# Minibinder edits against NusB

The target is the transcription antitermination protein NusB from Aromatoleum aromaticum.

Target sequence: MSSKAARRRAREFALQGIYQWLLSANSMLLIEEHVSQVSGFDKADRELFISLLRGTLNNVDDLQAEFAPFIHRAVHELSPVERAILLLATHELKHNLDTPYRVIINEAIELAKSYGGTDGHRFVNGVLDKLATQLRVTEVSAGRS

Starting binder sequence: MTAEEAFRIFKGGDPSLEEIAEEAARRRGIPKENVLEDAEYLVANFVANPELRDRSPLGREMFEKARQ

This is the structural model for those sequences.
Amino acid sequence: MSSKAARRRAREFALQGIYQWLLSANSMLLIEEHVSQVSGFDKADRELFISLLRGTLNNVDDLQAEFAPFIHRAVHELSPVERAILLLATHELKHNLDTPYRVIINEAIELAKSYGGTDGHRFVNGVLDKLATQLRVTEVSAGRS
Amino acid sequence: MTAEEAFRIFKGGDPSLEEIAEEAARRRGIPKENVLEDAEYLVANFVANPELRDRSPLGREMFEKARQ
Repeated sequence: MSSKAARRRAREFALQGIYQWLLSANSMLLIEEHVSQVSGFDKADRELFISLLRGTLNNVDDLQAEFAPFIHRAVHELSPVERAILLLATHELKHNLDTPYRVIINEAIELAKSYGGTDGHRFVNGVLDKLATQLRVTEVSAGRS
Repeated sequence: MTAEEAFRIFKGGDPSLEEIAEEAARRRGIPKENVLEDAEYLVANFVANPELRDRSPLGREMFEKARQ
């Protein structure tokens, strides 16, 4: 069982890998190798990092199709940082059912605050709130009370 | 200035920020200005939060290229 800090670090490193994939021609396996060798990676939850990176990069088109209805631009016109955050968080909402949706959204907002523009976290929050009502229907309904 | 400890993502010629943006546009349709804008965000964020830079080797590489 990994700490909250180790899981947060895994998300940060997964974001870096997804961002690298958007900006380069590097393969997923090369990216995984590059990021796992970064100084400080030993503090991250390695199993979570691998599942997030591979799960996201193997399913980019499907993940983008999930969040595309909730943005007002073409997906390729998003800031690459925001697009990478949405890809990561959409993967988590869709596949990591043991992680509460509020945790996933909060972590995505923190990533947007750390790496994105001034108001990027508000955009990310708005998209993911809507997406959660579709991907986590039962959990969202239960949290309304 | 930091040493060459910075993680190098873009091997083979050490491309400039403009060259990275051109390749992203060619390969994925990402507007070049969006890549450049992200680099500006990283510069601002790392100036305001040096601890963030220390944890972000990819962001640090983009930050250094934005300063060239």

All structures and outcomes here are computed predictions of the binding interface, not measurements.

Round 1. Bottom line on Lys11Tyr + Glu37Arg: far poorer predicted binding than the reference (the best design so far, here the start). Binder Lys11, in helix 1, only grazes target His34, and Glu37, in helix 3, has no stable contact. The variant finds no reliable pose, and neither edit can be singled out.

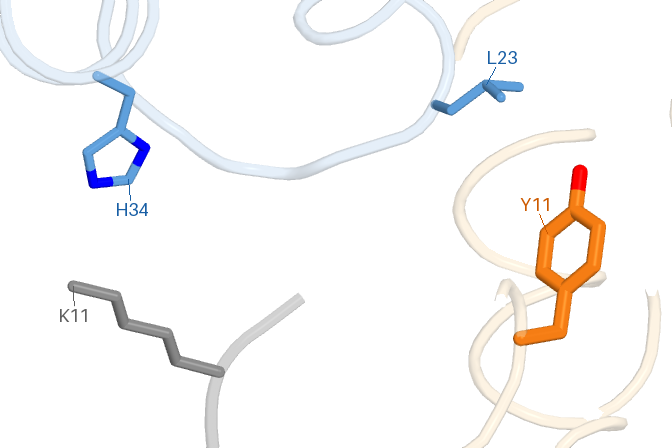
Lys11Tyr overlaid on the reference pose near target Leu23 and His34, with the old side chain gray, the new one orange and target residues blue. Dashes in these pictures mark polar contacts in a single prediction; a bond that most other predictions lack is treated as absent in the text.

Round 2. With Lys11Tyr + Arg55Phe in place, the binder is predicted to outbind the reference, and both edits are kept. Tyr11 packs against target Tyr19, Gln20 and Leu23, and its backbone hydrogen-bonds to Gln20. In helix 4, Arg55 forms a salt bridge with target Glu12 but lies near the like-charged Arg9; Phe55 instead rests on target Glu12, Phe13 and Tyr115. The pose shifts, bringing binder Phe7 onto target Tyr19 and Leu23 while binder Ile9 loses its contacts. Added aromatic packing and relief of charge repulsion may both contribute.

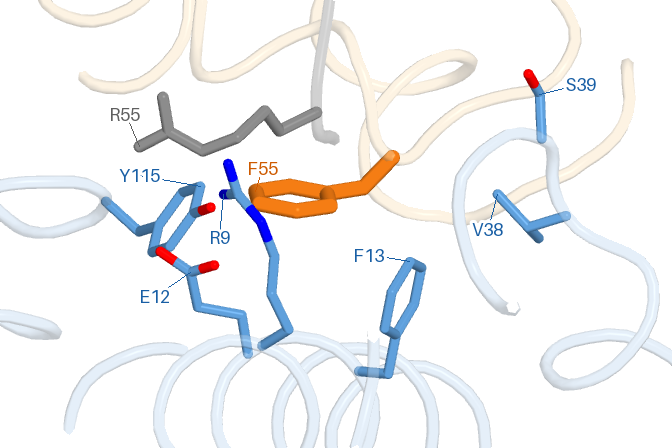
Arg55Phe with target Arg9, Glu12, Phe13 and Tyr115.

Round 3. The binder bearing Phe10Ile + Arg28Lys falls far below the reference in predicted binding. In helix 1, Ile10 keeps target Tyr19 and Tyr115 but loses Phe10's packing on Leu15 and its backbone hydrogen bond to Gln16. In helix 2, Lys28 keeps Arg28's hydrogen bonds to the backbone of target Trp21 and Leu22 and adds Ser24, but no longer packs there. Lost packing at either position could be responsible.

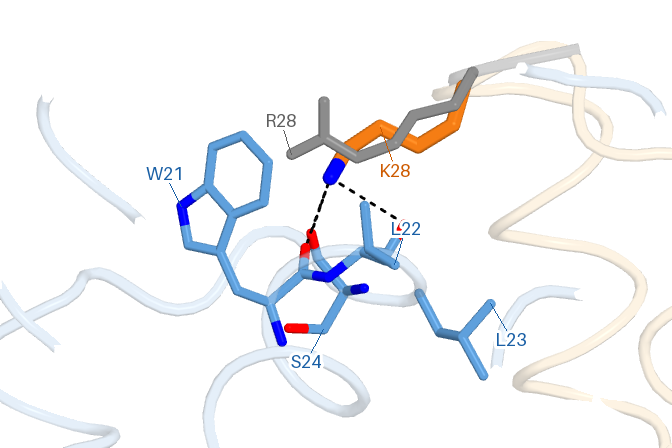
Arg28Lys with target Trp21, Leu22, Leu23 and Ser24.

Round 4. The Asp54Asn variant is predicted to associate much less readily than the reference, with no dependable pose. Binder Asp54, in helix 4, only brushes target Ser39, so its contacts do not explain why removing the charge matters.

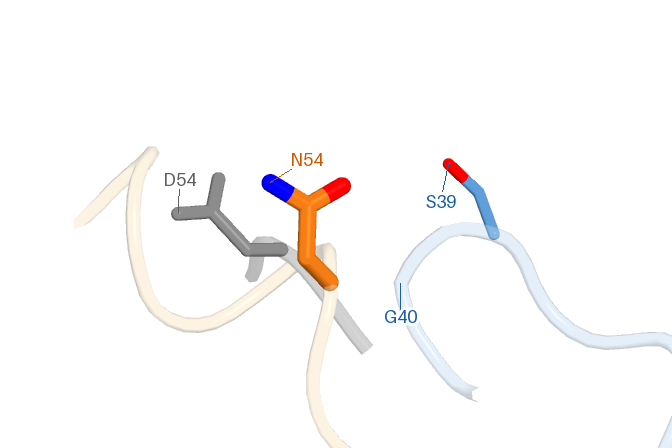
Asp54Asn overlaid on the reference pose near target Ser39 and Gly40.

Round 5. For Phe10Val + Asn45Leu, the predicted result is a large loss against the reference, and the complex is poorly defined. Valine is probably too short to span target Leu15, Tyr19 and Tyr115 as Phe10 does. In helix 3, leucine lacks the amide with which Asn45 hydrogen-bonds to the backbone of target Ser114 and Gly116. Either change could account for the loss.

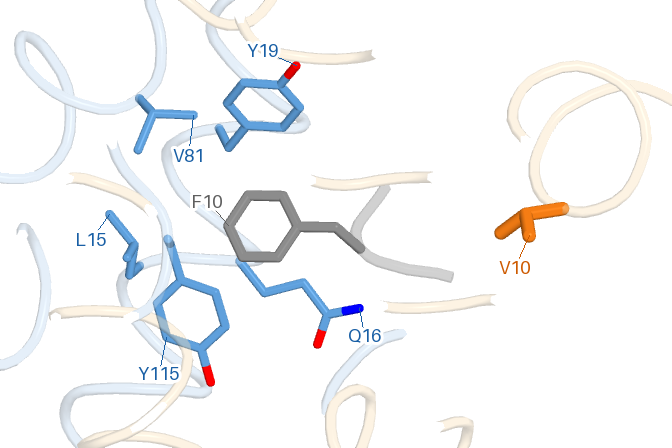
Phe10Val overlaid on the reference pose near target Leu15, Gln16, Tyr19 and Tyr115.

Round 6. Leu42Val + Arg60Gln: a much worse predicted binder, without a settled pose. Binder Leu42, in helix 3, lies against target Tyr115, whereas Arg60, in helix 5, hardly reaches target Ser39. Valine is shorter and less suited to helices, making it a plausible cause, though it is not tested alone.

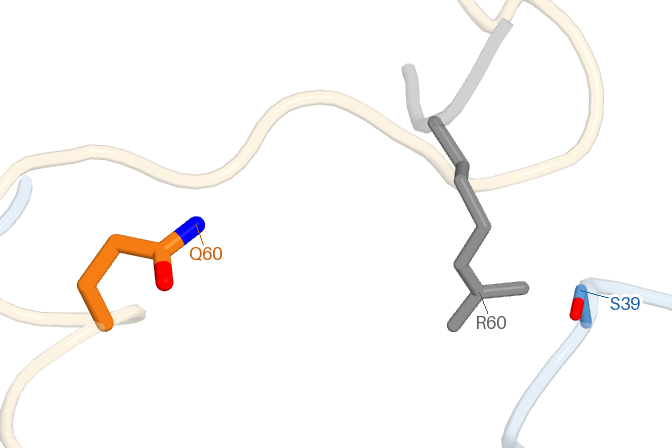
Arg60Gln overlaid on the reference pose near target Ser39.

Round 7. Bottom line on Gly12Tyr + Phe55Tyr: far poorer predicted binding and no reliable pose. Binder Gly12 sits in a loop skimming target Gln16 and Gln20, where a bulky ring might crowd the interface or strain the backbone. Tyr55 adds a hydroxyl to the ring that packs on target Glu12, Phe13 and Tyr115. The two effects cannot be separated.

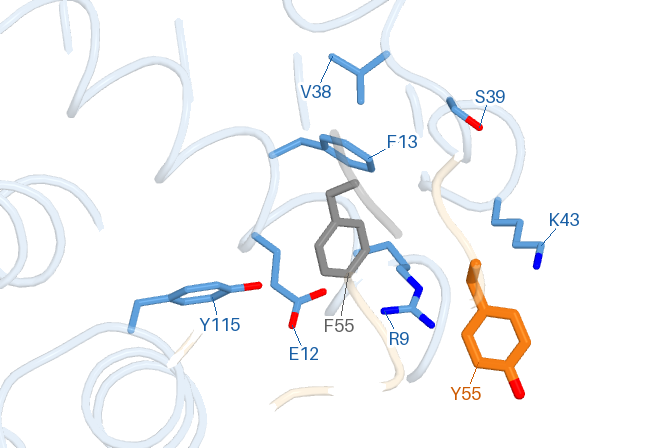
Phe55Tyr overlaid on the reference pose near target Arg9, Glu12, Phe13 and Tyr115.

Round 8. With Tyr41Ala in place, the binder is predicted to outbind the reference, and the edit is carried forward. Binder Tyr41, in helix 3, presses on the target's Gly116–Gly117 loop, which Ala41 scarcely contacts. Binder Asp38 also gains a hydrogen bond to target Tyr19. Glycines offer a ring no side chains to pack with, so removing the bulk may let the helix seat better.

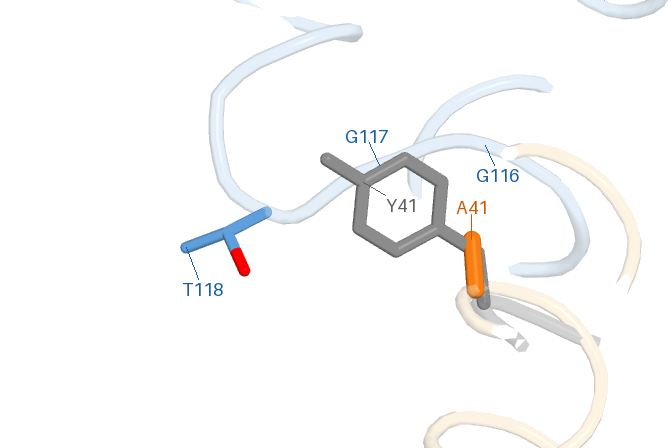
Tyr41Ala with target Gly116, Gly117 and Thr118.

Round 9. The binder bearing Glu37Arg + Glu51Asp is predicted to underperform the reference badly, and its placement is uncertain. Neither glutamate, in helices 3 and 4, has a lasting target contact. Glu37Arg also features in round 1, whose other edit is tolerated in round 2. This casts suspicion on the charge reversal, though the contacts offer no mechanism.

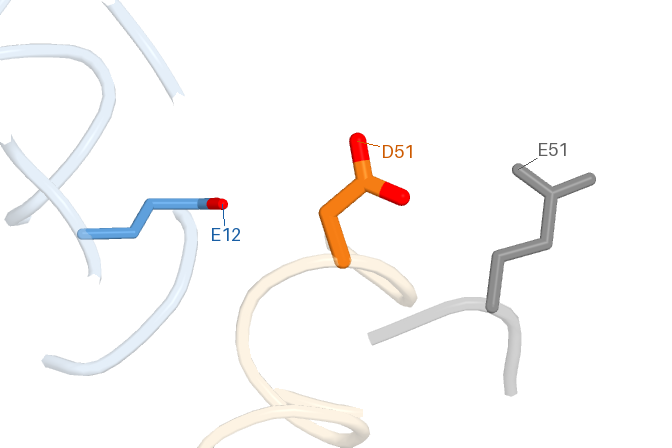
Glu51Asp overlaid on the reference pose near target Glu12.

Round 10. The Glu23Gln + Leu52Val variant is expected to associate far less readily than the reference and has no clear pose. Binder Glu23, in helix 2, makes no stable contact, while Leu52, in helix 4, packs on target Ser114. A shorter valine may give up that packing, but the lost charge could matter too.

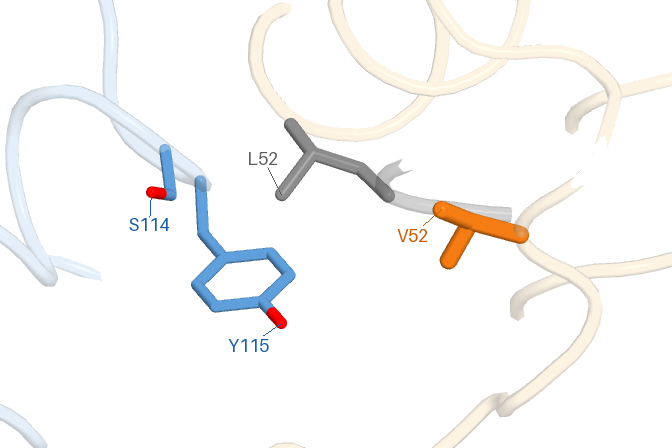
Leu52Val overlaid on the reference pose near target Ser114 and Tyr115.

Round 11. For Phe55Met, the predicted result is a large loss, with no credible pose. In the current reference, binder Phe55 only lightly touches target Arg9, Glu12 and Tyr115, so direct contacts explain little. The rigid ring may support the local shape in a way that flexible methionine cannot.

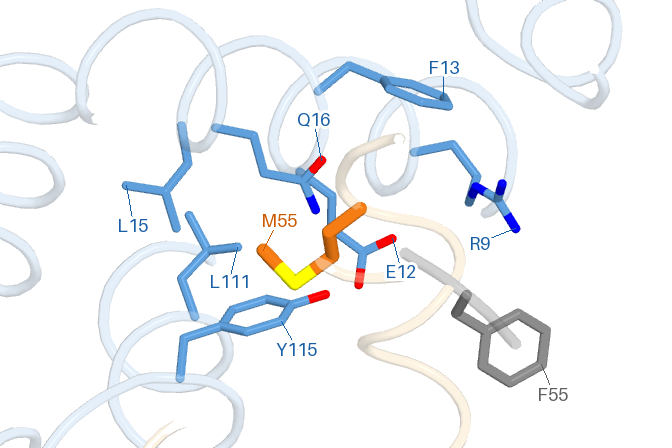
Phe55Met overlaid on the reference pose near target Arg9, Glu12, Phe13 and Tyr115.

Round 12. Phe46Leu + Phe55Met: a much worse predicted binder, again without a reliable pose. Leu46 removes a helix 3 ring that packs on target Tyr115. Since Phe55Met alone produces a large loss, this round says little about leucine at binder position 46.

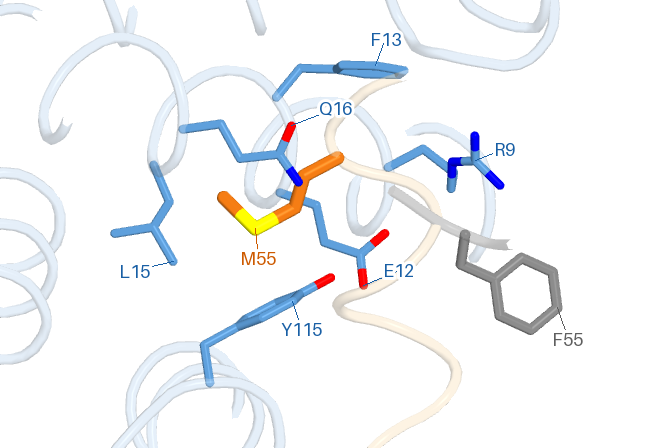
Phe55Met overlaid on the reference pose near target Glu12, Leu15, Gln16 and Tyr115.

Round 13. Bottom line on Phe46Trp: far poorer predicted binding and an ill-defined complex. Tryptophan is still aromatic, but larger than the binder phenylalanine lying against target Tyr115. The space there probably cannot take the extra bulk.

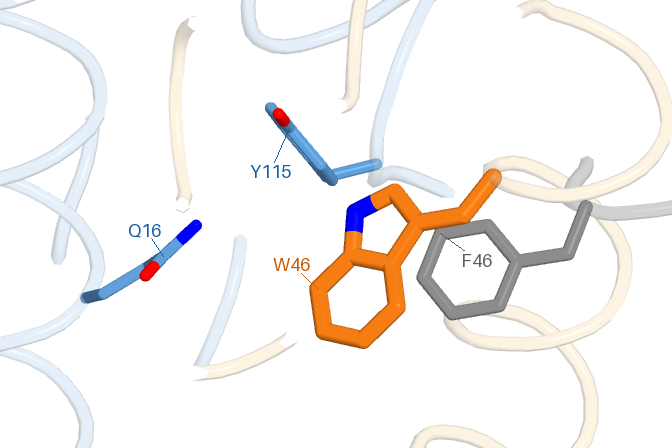
Phe46Trp overlaid on the reference pose near target Gln16 and Tyr115.

Round 14. With Glu23Lys + Ala24Asp in place, the binder is predicted to fall far short of the reference, with no settled pose. Binder Glu23 has no steady partner, but its helix 2 neighbor Ala24 packs on target Leu23. Aspartate would put a charge against that hydrophobic side chain, a likely cost, although the charge reversal next door may contribute.

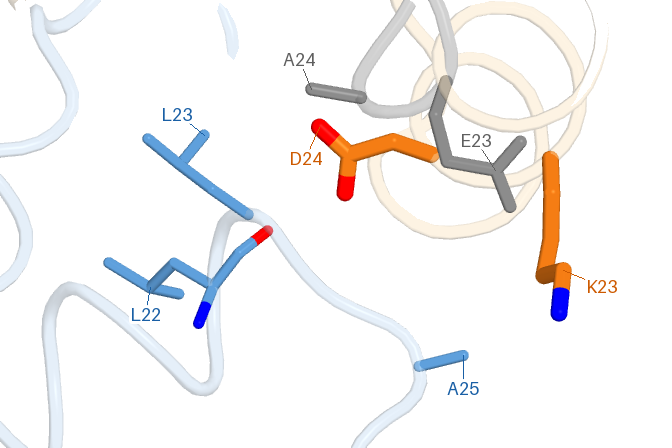
Glu23Lys + Ala24Asp with target Leu22, Leu23 and Ala25.

Round 15. The binder bearing Arg28Trp + Asp38Leu greatly underperforms the reference in prediction and cannot be placed reliably. Binder Arg28 hydrogen-bonds to the backbone of target Trp21 and Leu22. Binder Asp38, in helix 3, hydrogen-bonds to target Tyr19, Ser79 and the Val81 backbone. Tryptophan is unlikely to reproduce the arginine's bonds and leucine cannot make the aspartate's, so either edit could be costly.

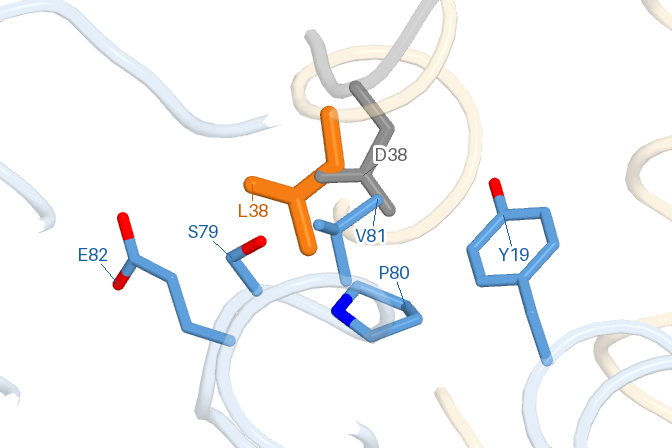
Asp38Leu overlaid on the reference pose near target Tyr19, Ser79, Pro80 and Val81.

Round 16. The Ala24Asn variant is predicted to associate much less readily than the reference and lacks a dependable pose. This time the binder methyl group facing target Leu23 is replaced on its own, by a neutral amide. Together with round 14, the result suggests that larger polar side chains fit poorly here, charged or not.

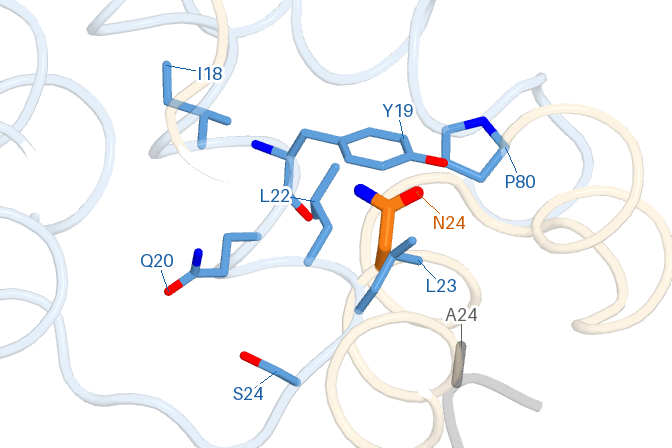
Ala24Asn overlaid on the reference pose near target Tyr19, Leu22, Leu23 and Pro80.

Round 17. For Val43Ala + Arg60Lys, the predicted result is a gain over the reference, and both edits are kept. Neither binder position, in helices 3 and 5, holds a target contact before or after. Elsewhere, binder Arg27 gains packing on target Ser24, while binder Asp38 loses its bond to target Tyr19 and binder Pro57 leaves target Val38. These changes do not clearly explain the gain, and neither edit can take the credit alone.

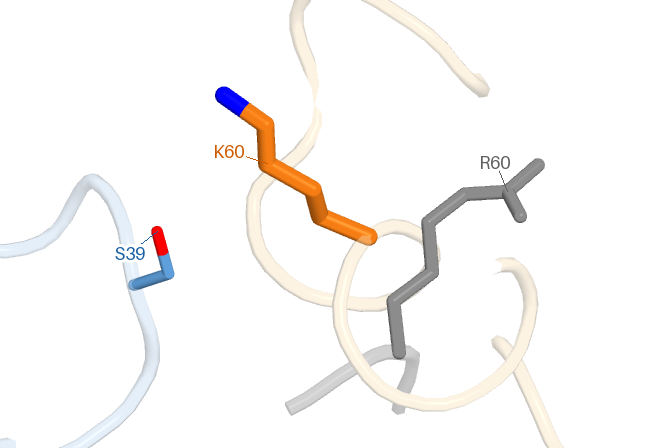
Arg60Lys with target Ser39.

Round 18. Leu17Val + Glu23Gln: a much worse predicted binder, with no clear pose. Both binder residues lie in helix 2 without stable target contacts. An effect on the binder's own fold is possible, but the interface gives no explanation.

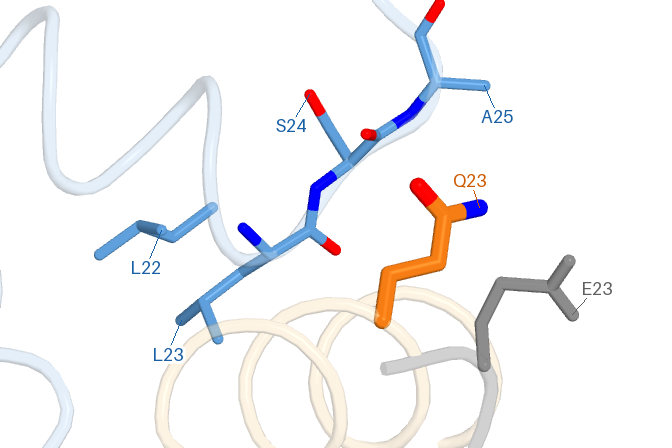
Glu23Gln overlaid on the reference pose near target Leu22, Leu23, Ser24 and Ala25.

Round 19. Bottom line on Leu17Val + Ala66Leu: far poorer predicted binding and no reliable pose. Like Leu17, binder Ala66 in helix 5 has no lasting target contact. Leu17Val is shared with round 18 and may disturb the binder's internal packing, but it is never tested alone.

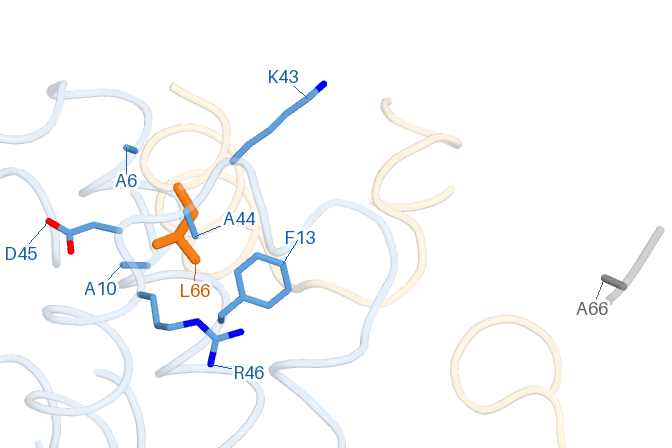
Ala66Leu overlaid on the reference pose near target Ala6, Ala10, Phe13 and Lys43.

The best design overall is that of round 17, carrying Lys11Tyr + Tyr41Ala + Val43Ala + Arg55Phe + Arg60Lys. It is predicted to bind far better than the start, with a confidently modelled interface.

Final binder sequence: MTAEEAFRIFYGGDPSLEEIAEEAARRRGIPKENVLEDAEALAANFVANPELRDFSPLGKEMFEKARQ

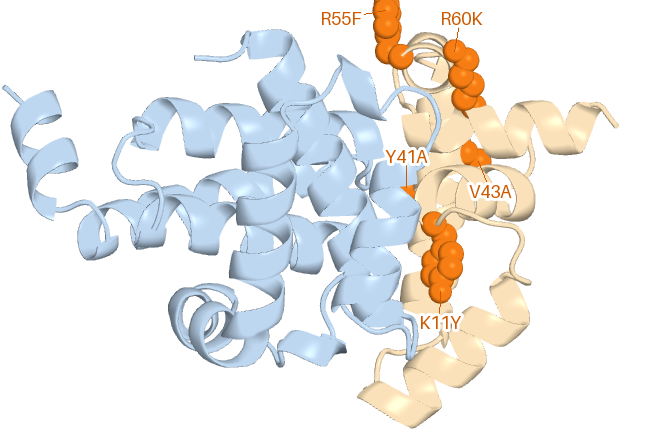
The whole final complex, with the target pale blue, the binder pale orange and side chains that differ from the start as orange spheres.

The predictions favor a binder that covers two hydrophobic patches on NusB. Around target Tyr19 and Leu23, that means aromatic rings at binder positions 7, 10 and 11, supported by nonpolar Ile20, Ala24 and Val35. At target Tyr115, it means binder Phe10, Leu42 and Phe46, with Leu52 on the adjacent target Ser114. Phenylalanine is also preferred at binder position 55, although it keeps no steady contact in the final model.

The favored polar contacts mostly reach the target's backbone: binder Arg28 to target Trp21 and Leu22, binder Asn34 to target Glu77, binder Asp38 to target Val81 and the Ser79 side chain, and binder Asn45 to target Ser114 and Gly116. None of these is edited alone, so their individual worth is inferred.

The predictions favor alanine over tyrosine at binder position 41, facing the target's glycine loop. They disfavor asparagine at binder positions 24 and 54, tryptophan at 46 and methionine at 55. Paired edits suggest further caution about shortening binder Phe10, Leu17, Leu42 or Leu52 and about changing the charge of binder Glu23 or Glu37. A residue with little target contact is not necessarily free to change.